# Side-chain changes in an antibody Fv against a Nitrogeniibacter regulator

The target was a sugar metabolism transcriptional regulator from Nitrogeniibacter.

Target sequence: MLLNRLRDTLKQRERASVQELSLALGMTPDALRAMLDTLERKGRVHKLPAQTNCGDCCKCNPDTLDVYAWSAPR

Starting Fv, numbered sequentially along each chain: VH: EVQLVQSGAEVKKPGESLKISCKGSGYDFSIYSIGWVRQMPGKGLEWMGIIDLLYSDIRYSPSFQGQVTISADKSISTAYLQWSSLKASDTAMYYCARTRLNTYILKFWGQGTLVTVSS VL: DIVMTQSPDSLAVSLGERATINCKSSQSLYDEDWGSNLLAWYQQKPGQPPKLLIYWASTRASGVPDRFSGSGSGTDFTLTISSLQAEDVAVYYCQQTLEAPATFGQGTKVEIK

Co-folded model of the target and the binder:
């Protein structure tokens, strides 16, 4: 259930921050980061490089600004 | 919004070199892929290759491997396609296209660059 | 390399009638990681670059009219235009998006009868 919802959210949005995923999935950032860490070790998600701007919120928690994407292309 | 603007039409002779460009704007150039597609006059679309700017990975169709060079300059958000020695059979329309993230789906297309090679 | 074969090569359809284009791949396009069949459809009107219509076999791209739909799975796929309009005169291409080289079908020209 949650894994499929995470996958489908990242597929459709292309990329999402921990904050955006937390709001979309109704998960705490800590629970979400634990899931993302596991998936990253399995190669199912990837953390994207940090942007040079603040994104959509200059007061965001730095850890919730981490942006993930589903799978790399073959 | 997202735009890909290609360099202008070229008229060349066989044996000449050529480098055409594709400049992206309205998105983060450094994390998406740019694909190149050939369309010979009156013919269909041919996948030439792709450059993944995030992983710095370049892949060519076997038909184009060794025939062209794909490259990019992230500092000016520009991808390139180049020939060291053009042939008359290189006469075609060349498109660049940006993918959906981490896919081969070609979501945004440039306007095309017409290359004419004649003796 | 995955070979993509479209049928028919050309098609003439009366305004308001249904147009159906088939695309066949030499191997399955289903991907377990993405949970989808990795096939896209493009429309190319005369003198224009191609335009993405459908991806993941059945997902309509933003701004694409409801009359365009994609279906199929595995190796057999269909693009349907439920009520052909004058502006739908174009060449249509399928593309497998599973692996490089991400090959296209040969195209299907759609005309008004």

Every structure and binding outcome described here was computationally predicted rather than measured.

## Round 1: heavy I31D

Heavy I31, in CDR-H1, lay against target R15 in the starting design, our first template. After I31D, predicted affinity was far lower. The variant could not be placed reliably, so its contacts were unknown. Aspartate might seem a natural partner for arginine, but the isoleucine's nonpolar contact probably mattered more.

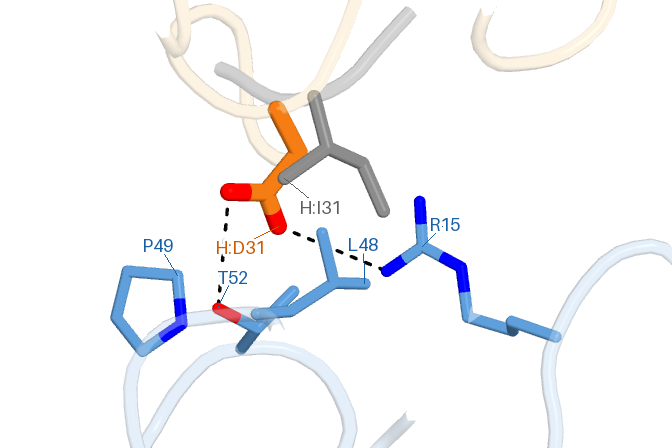
Heavy I31D, with the old side chain gray, the new one orange, and target R15, L48, P49 and T52 blue. In every panel, a dashed line is a polar contact in that particular model; only those that persist from model to model count as bonds in the text.

## Round 2: heavy L101T

Heavy L101, in CDR-H3, rested on target E14 and R15, and its backbone hydrogen-bonded to E14. The prediction for L101T was a large loss of binding. No dependable pose emerged. Threonine is shorter and more polar, and presumably could not replace the leucine's hydrophobic bulk.

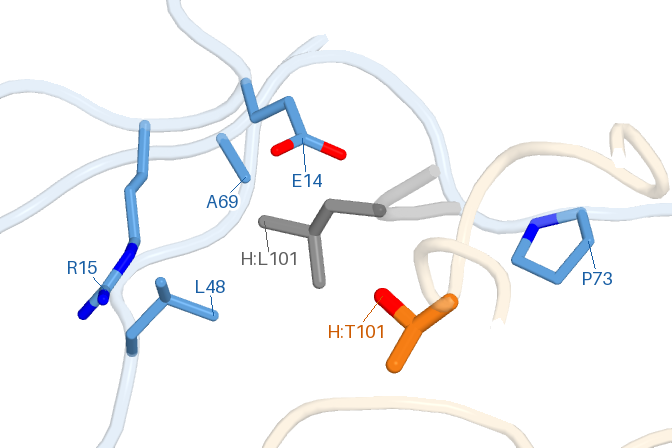
Heavy L101T, laid onto the template's pose, with target E14, R15, L48, A69 and P73.

## Round 3: heavy R100H

Heavy R100, in CDR-H3, hydrogen-bonded to the backbone of target K11 and Q12 and leaned on E14. Following R100H, the modelled complex was much less stable. Its geometry was uncertain, but histidine likely lacked the reach and hydrogen-bond donors to hold both backbone groups.

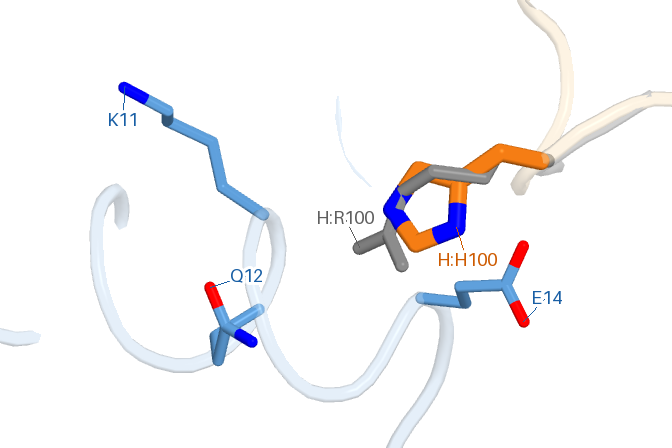
Heavy R100H, superimposed on the template's pose, with target K11, Q12 and E14.

## Round 4: light G35A

Light G35, in CDR-L1, only grazed target R7 and K11. Predicted engagement of the target strengthened with G35A, and this variant became the template. The alanine packed against target R7 and heavy Y104 settled onto target R74, although heavy R98 lost its salt bridge to target E14. The added methyl group probably filled a small gap and may have steadied the loop.

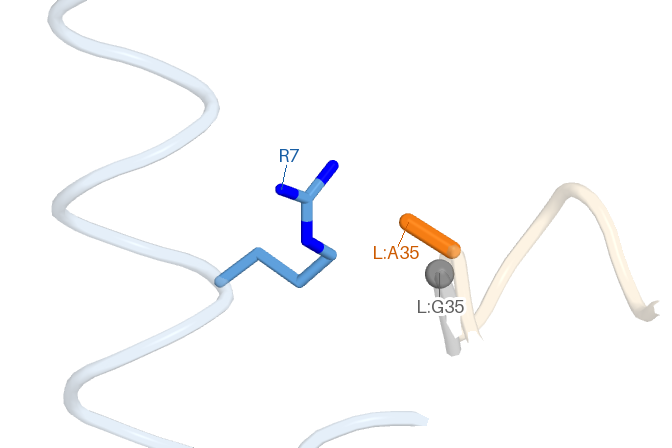
Light G35A beside target R7.

## Round 5: heavy L101I/Y104R

This round changed two CDR-H3 residues: heavy L101, on target E14 and R15, and heavy Y104, which lay against target R74 and hydrogen-bonded to its backbone. The predicted outcome was essentially unchanged affinity, so the template stayed.

The isoleucine kept both interactions with target E14 and traded R15 for L48 and A69, while the arginine hardly reached R74. Heavy R100 and K107 gained salt bridges to target E14, and heavy Y32 moved its hydrogen bond from target E14 to R15. Gains and losses may have cancelled.

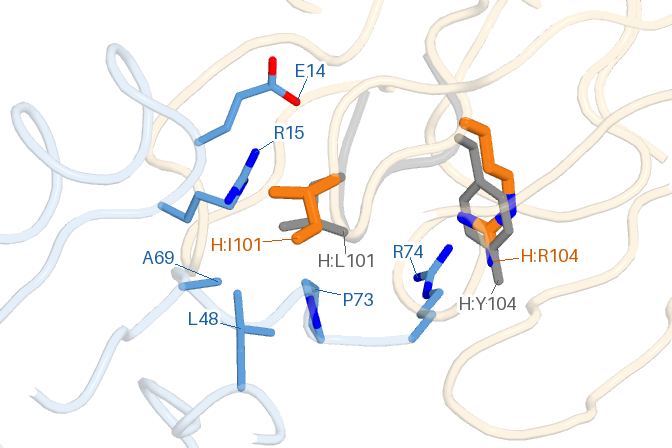
Heavy L101I/Y104R with target E14, R15, L48, A69, P73 and R74.

## Round 6: light D33N

Light D33, in CDR-L1, formed a salt bridge with target R44, and its backbone hydrogen-bonded to target W70. Relative to the template, computed binding improved with D33N, and the change was carried forward. Asparagine replaced the salt bridge with a hydrogen bond, kept the backbone bond and added packing against W70. A neutral amide may have been cheaper to bury there than a carboxylate.

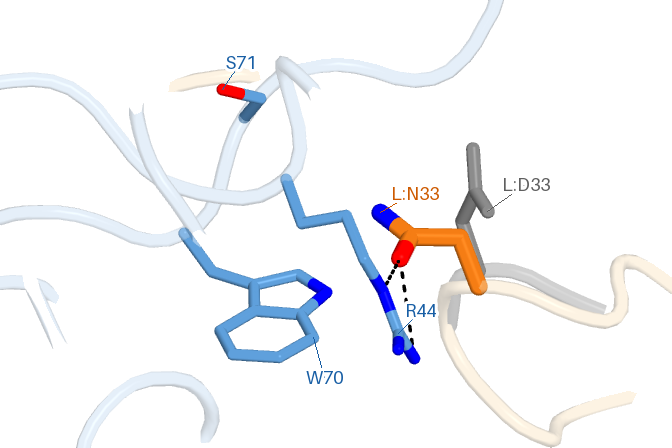
Light D33N with target R44, W70 and S71.

## Round 7: heavy L54F/N102Y

Heavy L54, in CDR-H2, touched target P49. Heavy N102, in CDR-H3, hydrogen-bonded to target H46 and the W70 backbone and rested on A72. After L54F/N102Y, predicted affinity fell sharply.

The phenylalanine contacted target H46 and P49, and the tyrosine spread over H46, L48, A69 and S71 without the asparagine's hydrogen bonds. Heavy Y32 and R59 also lost their bonds to the target. Extra packing apparently could not repay the polar losses, though neither change was tested alone.

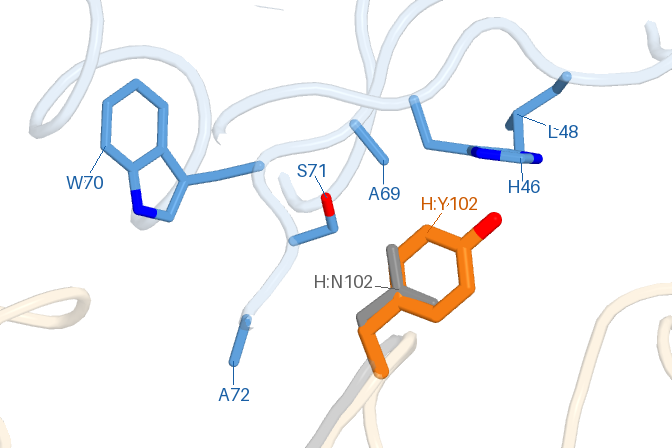
Heavy N102Y among target H46, L48, A69, W70, S71 and A72.

## Round 8: light S36K

Light S36, in CDR-L1, hydrogen-bonded to target K11. The computed verdict on S36K was a large loss of binding. There was no trustworthy pose to inspect, but a long, positive side chain beside K11 would plausibly bring both crowding and repulsion.

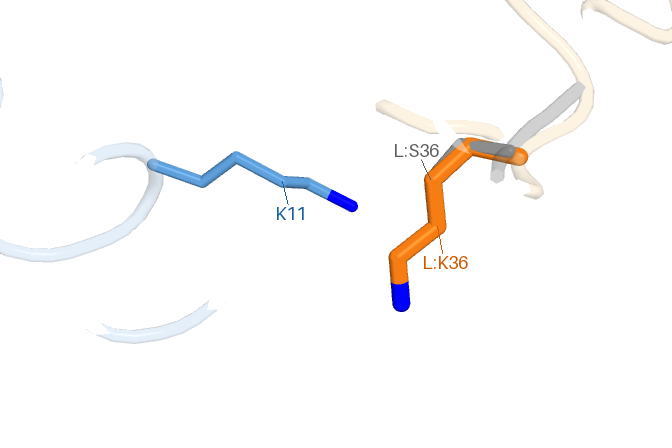
Light S36K, laid onto the template's pose, beside target K11.

## Round 9: heavy Y55R/light L98F

Heavy Y55, in CDR-H2, hydrogen-bonded to target H46, while light L98, in CDR-L3, just brushed target P73 and R74. Following Y55R/L98F, the complex was predicted to be more stable, and both changes entered the template.

The arginine kept the H46 bond and added contact with target A72, and the phenylalanine lay against target R74. Light D31 regained a salt bridge to R74, and heavy N102 and Y104 picked up target S71 and P73 respectively, though heavy Y32 and light W34 gave up some contacts. A closer fit around the target's C-terminal stretch was the likely benefit, with the credit belonging to the pair.

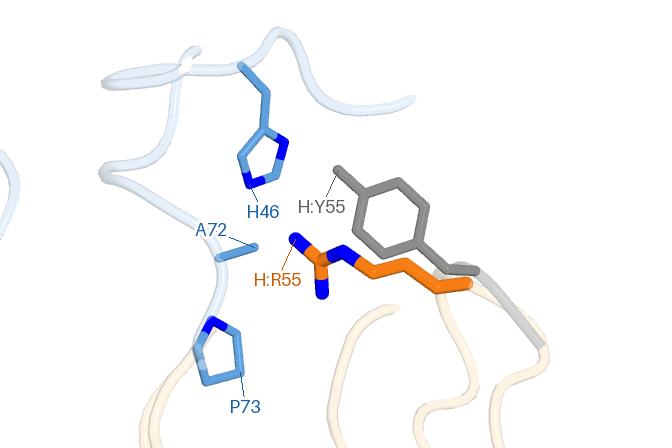
Heavy Y55R with target H46, A72 and P73.

## Round 10: light W34S

Light W34, in CDR-L1, lay across target K11, W70 and S71, with its backbone bonded to K11. Modelled engagement of the target weakened with W34S. Serine held on to K11 but lost W70 and S71, and neighbouring light N33 and A35 let go of target S71 and R7 respectively. The broad indole probably bridged two target segments that serine could not span.

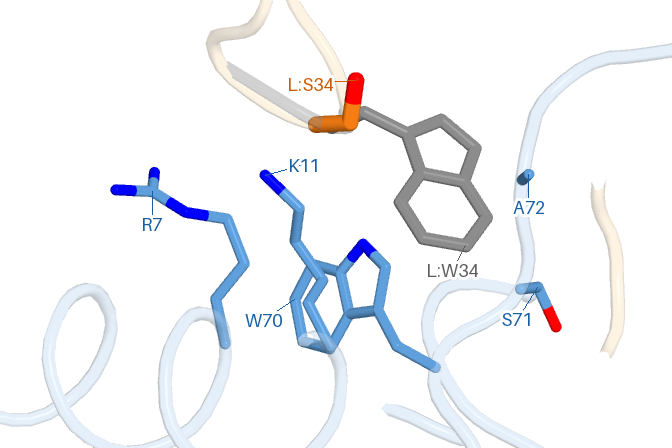
Light W34S with target R7, K11, W70, S71 and A72.

## Round 11: light W56Q

Light W56, in CDR-L2, packed against target K11. For W56Q, the predicted outcome was a large loss of affinity. Glutamine scarcely met K11, and heavy R55 and Y104 lost packing on target A72 and R74, although heavy R100 gained a salt bridge to target E14. An aromatic face suits both the methylenes and the charge of lysine, which may explain why an amide served so poorly.

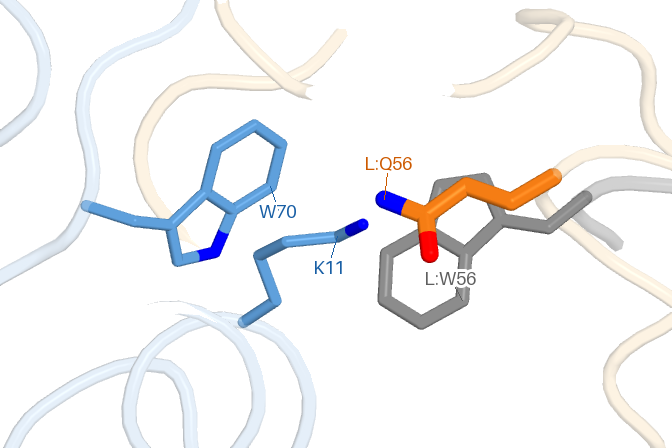
Light W56Q with target K11 and W70.

## Round 12: heavy L54I/T103D

Heavy L54 sat on target P49, whereas heavy T103, in CDR-H3, only skimmed target P73. Against the template, predicted binding deteriorated with L54I/T103D.

The isoleucine left P49 for a marginal contact with target L48, and the aspartate remained peripheral. Heavy R55, heavy N102 and light N33 lost contacts around target S71 and A72, while others formed at E14 and the S71 backbone. Altered branching or the new charge could have been responsible, and this round did not separate them.

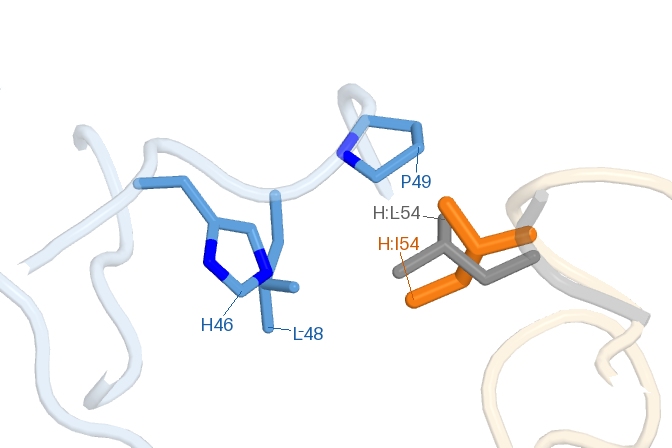
Heavy L54I with target H46, L48 and P49.

## Round 13: heavy Y32F/light N33R

Heavy Y32, in CDR-H1, hydrogen-bonded to target E14, and light N33 by now bonded to target R44, W70 and S71. Following Y32F/N33R, the computed complex was far less stable.

The Fv adopted a different pose, with the phenylalanine on target Q12 and R13 and the arginine on target Q51. Removing the hydroxyl, placing a positive charge by R44, or both may have undone the earlier arrangement.

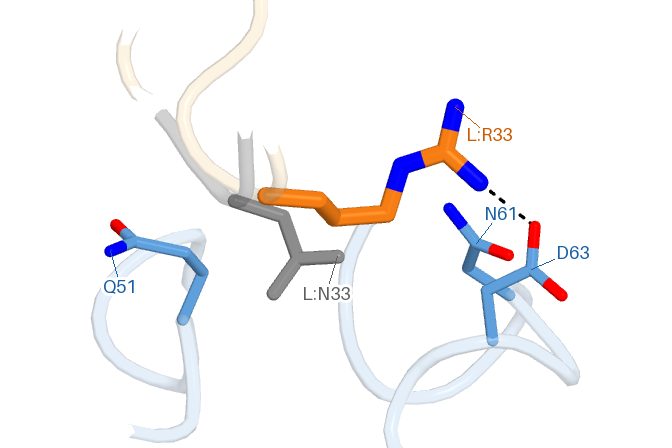
Light N33R, with the old binder laid onto the new pose, near target Q51, N61 and D63.

## Round 14: heavy Y104E

Heavy Y104 covered target P73 and R74 and hydrogen-bonded to the R74 backbone. Engagement by the Y104E variant was predicted to wane. Glutamate found no lasting contact despite the nearby arginine, heavy R59 lost its own bond to R74, and heavy I31 shifted from target R15 to L48 and P49. The ring had probably offered a shelf for the target's tail that charge alone could not replace.

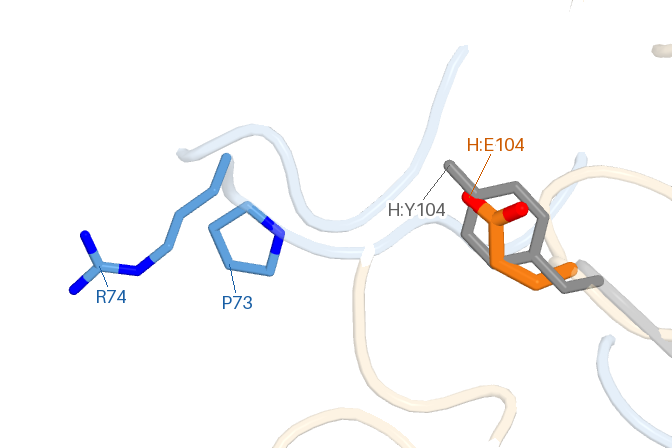
Heavy Y104E with target P73 and R74.

## Round 15: heavy N102E

Heavy N102 bonded to target H46 and the W70 backbone while resting on S71 and A72. N102E gave a predicted loss of affinity. Glutamate lay along target S71, A72 and P73 and bonded to the A72 backbone, but both original hydrogen bonds were gone. The site seemed to prefer a short amide able to donate as well as accept.

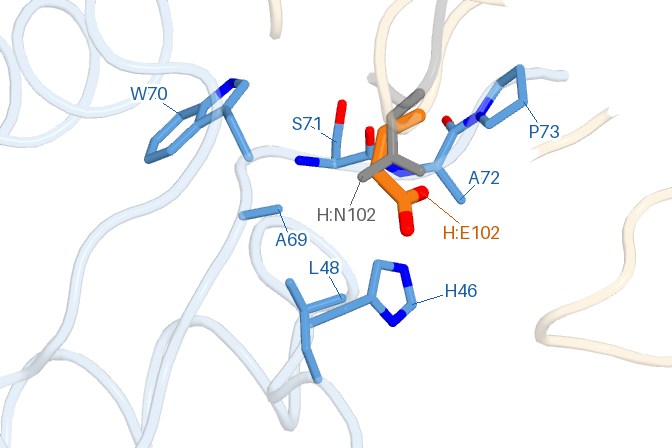
Heavy N102E with target H46, W70, S71, A72, P73 and their neighbours.

## Round 16: heavy L101D/Y104L

In the template, heavy L101 packed against target E14 and R15, and heavy Y104 against target P73 and R74. By comparison, modelled binding deteriorated greatly with L101D/Y104L.

The aspartate formed a salt bridge with R15 but lost the backbone bond to E14, and the new leucine made no stable contact. Heavy Y32 and R55 also lost hydrogen bonds. Either change could have contributed, but new ion pairing apparently did not compensate for lost packing and hydrogen bonds.

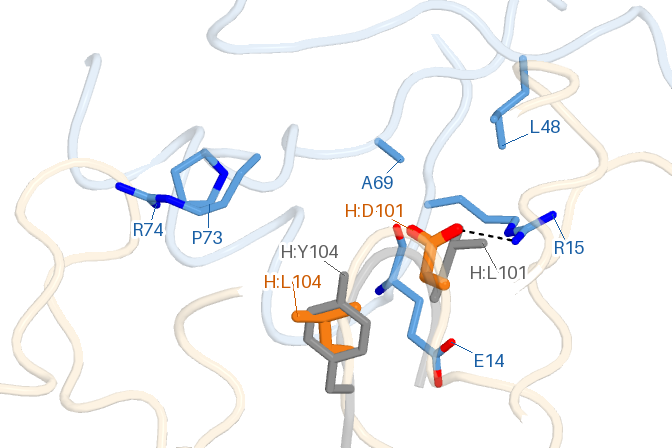
Heavy L101D/Y104L with target E14, R15, L48, A69, P73 and R74.

## The design carrying heavy Y55R and light D33N/G35A/L98F

The best design was the template established in round 9. It was predicted to bind far better than the starting Fv, with a confidently modelled interface.

Final sequence: VH: EVQLVQSGAEVKKPGESLKISCKGSGYDFSIYSIGWVRQMPGKGLEWMGIIDLLRSDIRYSPSFQGQVTISADKSISTAYLQWSSLKASDTAMYYCARTRLNTYILKFWGQGTLVTVSS VL: DIVMTQSPDSLAVSLGERATINCKSSQSLYDENWASNLLAWYQQKPGQPPKLLIYWASTRASGVPDRFSGSGSGTDFTLTISSLQAEDVAVYYCQQTFEAPATFGQGTKVEIK

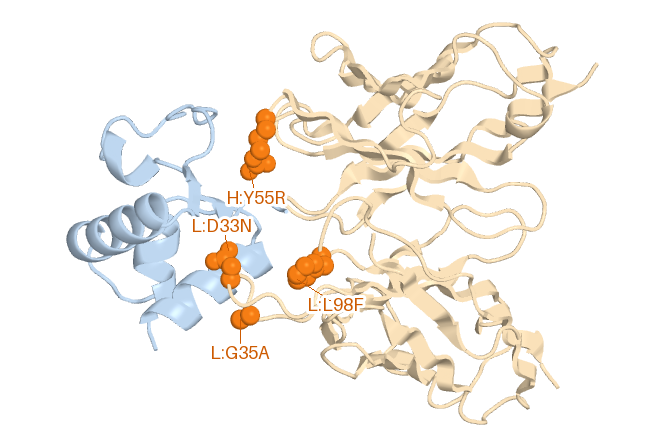
The whole final complex, with the target pale blue, the binder pale orange and side chains that differ from the start as orange spheres.

## What this target wanted

Around target K11 and R7, the predictions favored tryptophans at light 34 and 56, a small hydrogen-bonding residue at light 36 and alanine over glycine at light 35. Along target K11 to R15, they favored arginine at heavy 100 and aliphatic bulk at heavy 31 and 101, with heavy Y32 bonding to E14.

Near target R44, H46 and W70, neutral amides did best at light 33 and heavy 102, with heavy L54 resting on target P49. The target's A72 to R74 tail was best held by aromatics at heavy 104 and light 98 and arginine at heavy 55, the last two supported only as a pair. Heavy R59 and light D31 also held R74 but were never varied.

The predictions argued against trimming the tryptophans, putting lysine beside target K11, or exchanging hydrogen bonds for sheer bulk. They also discouraged adding acids simply because the site is rich in arginine and lysine: every variant with a new aspartate or glutamate, alone or paired with another change, was expected to bind less well.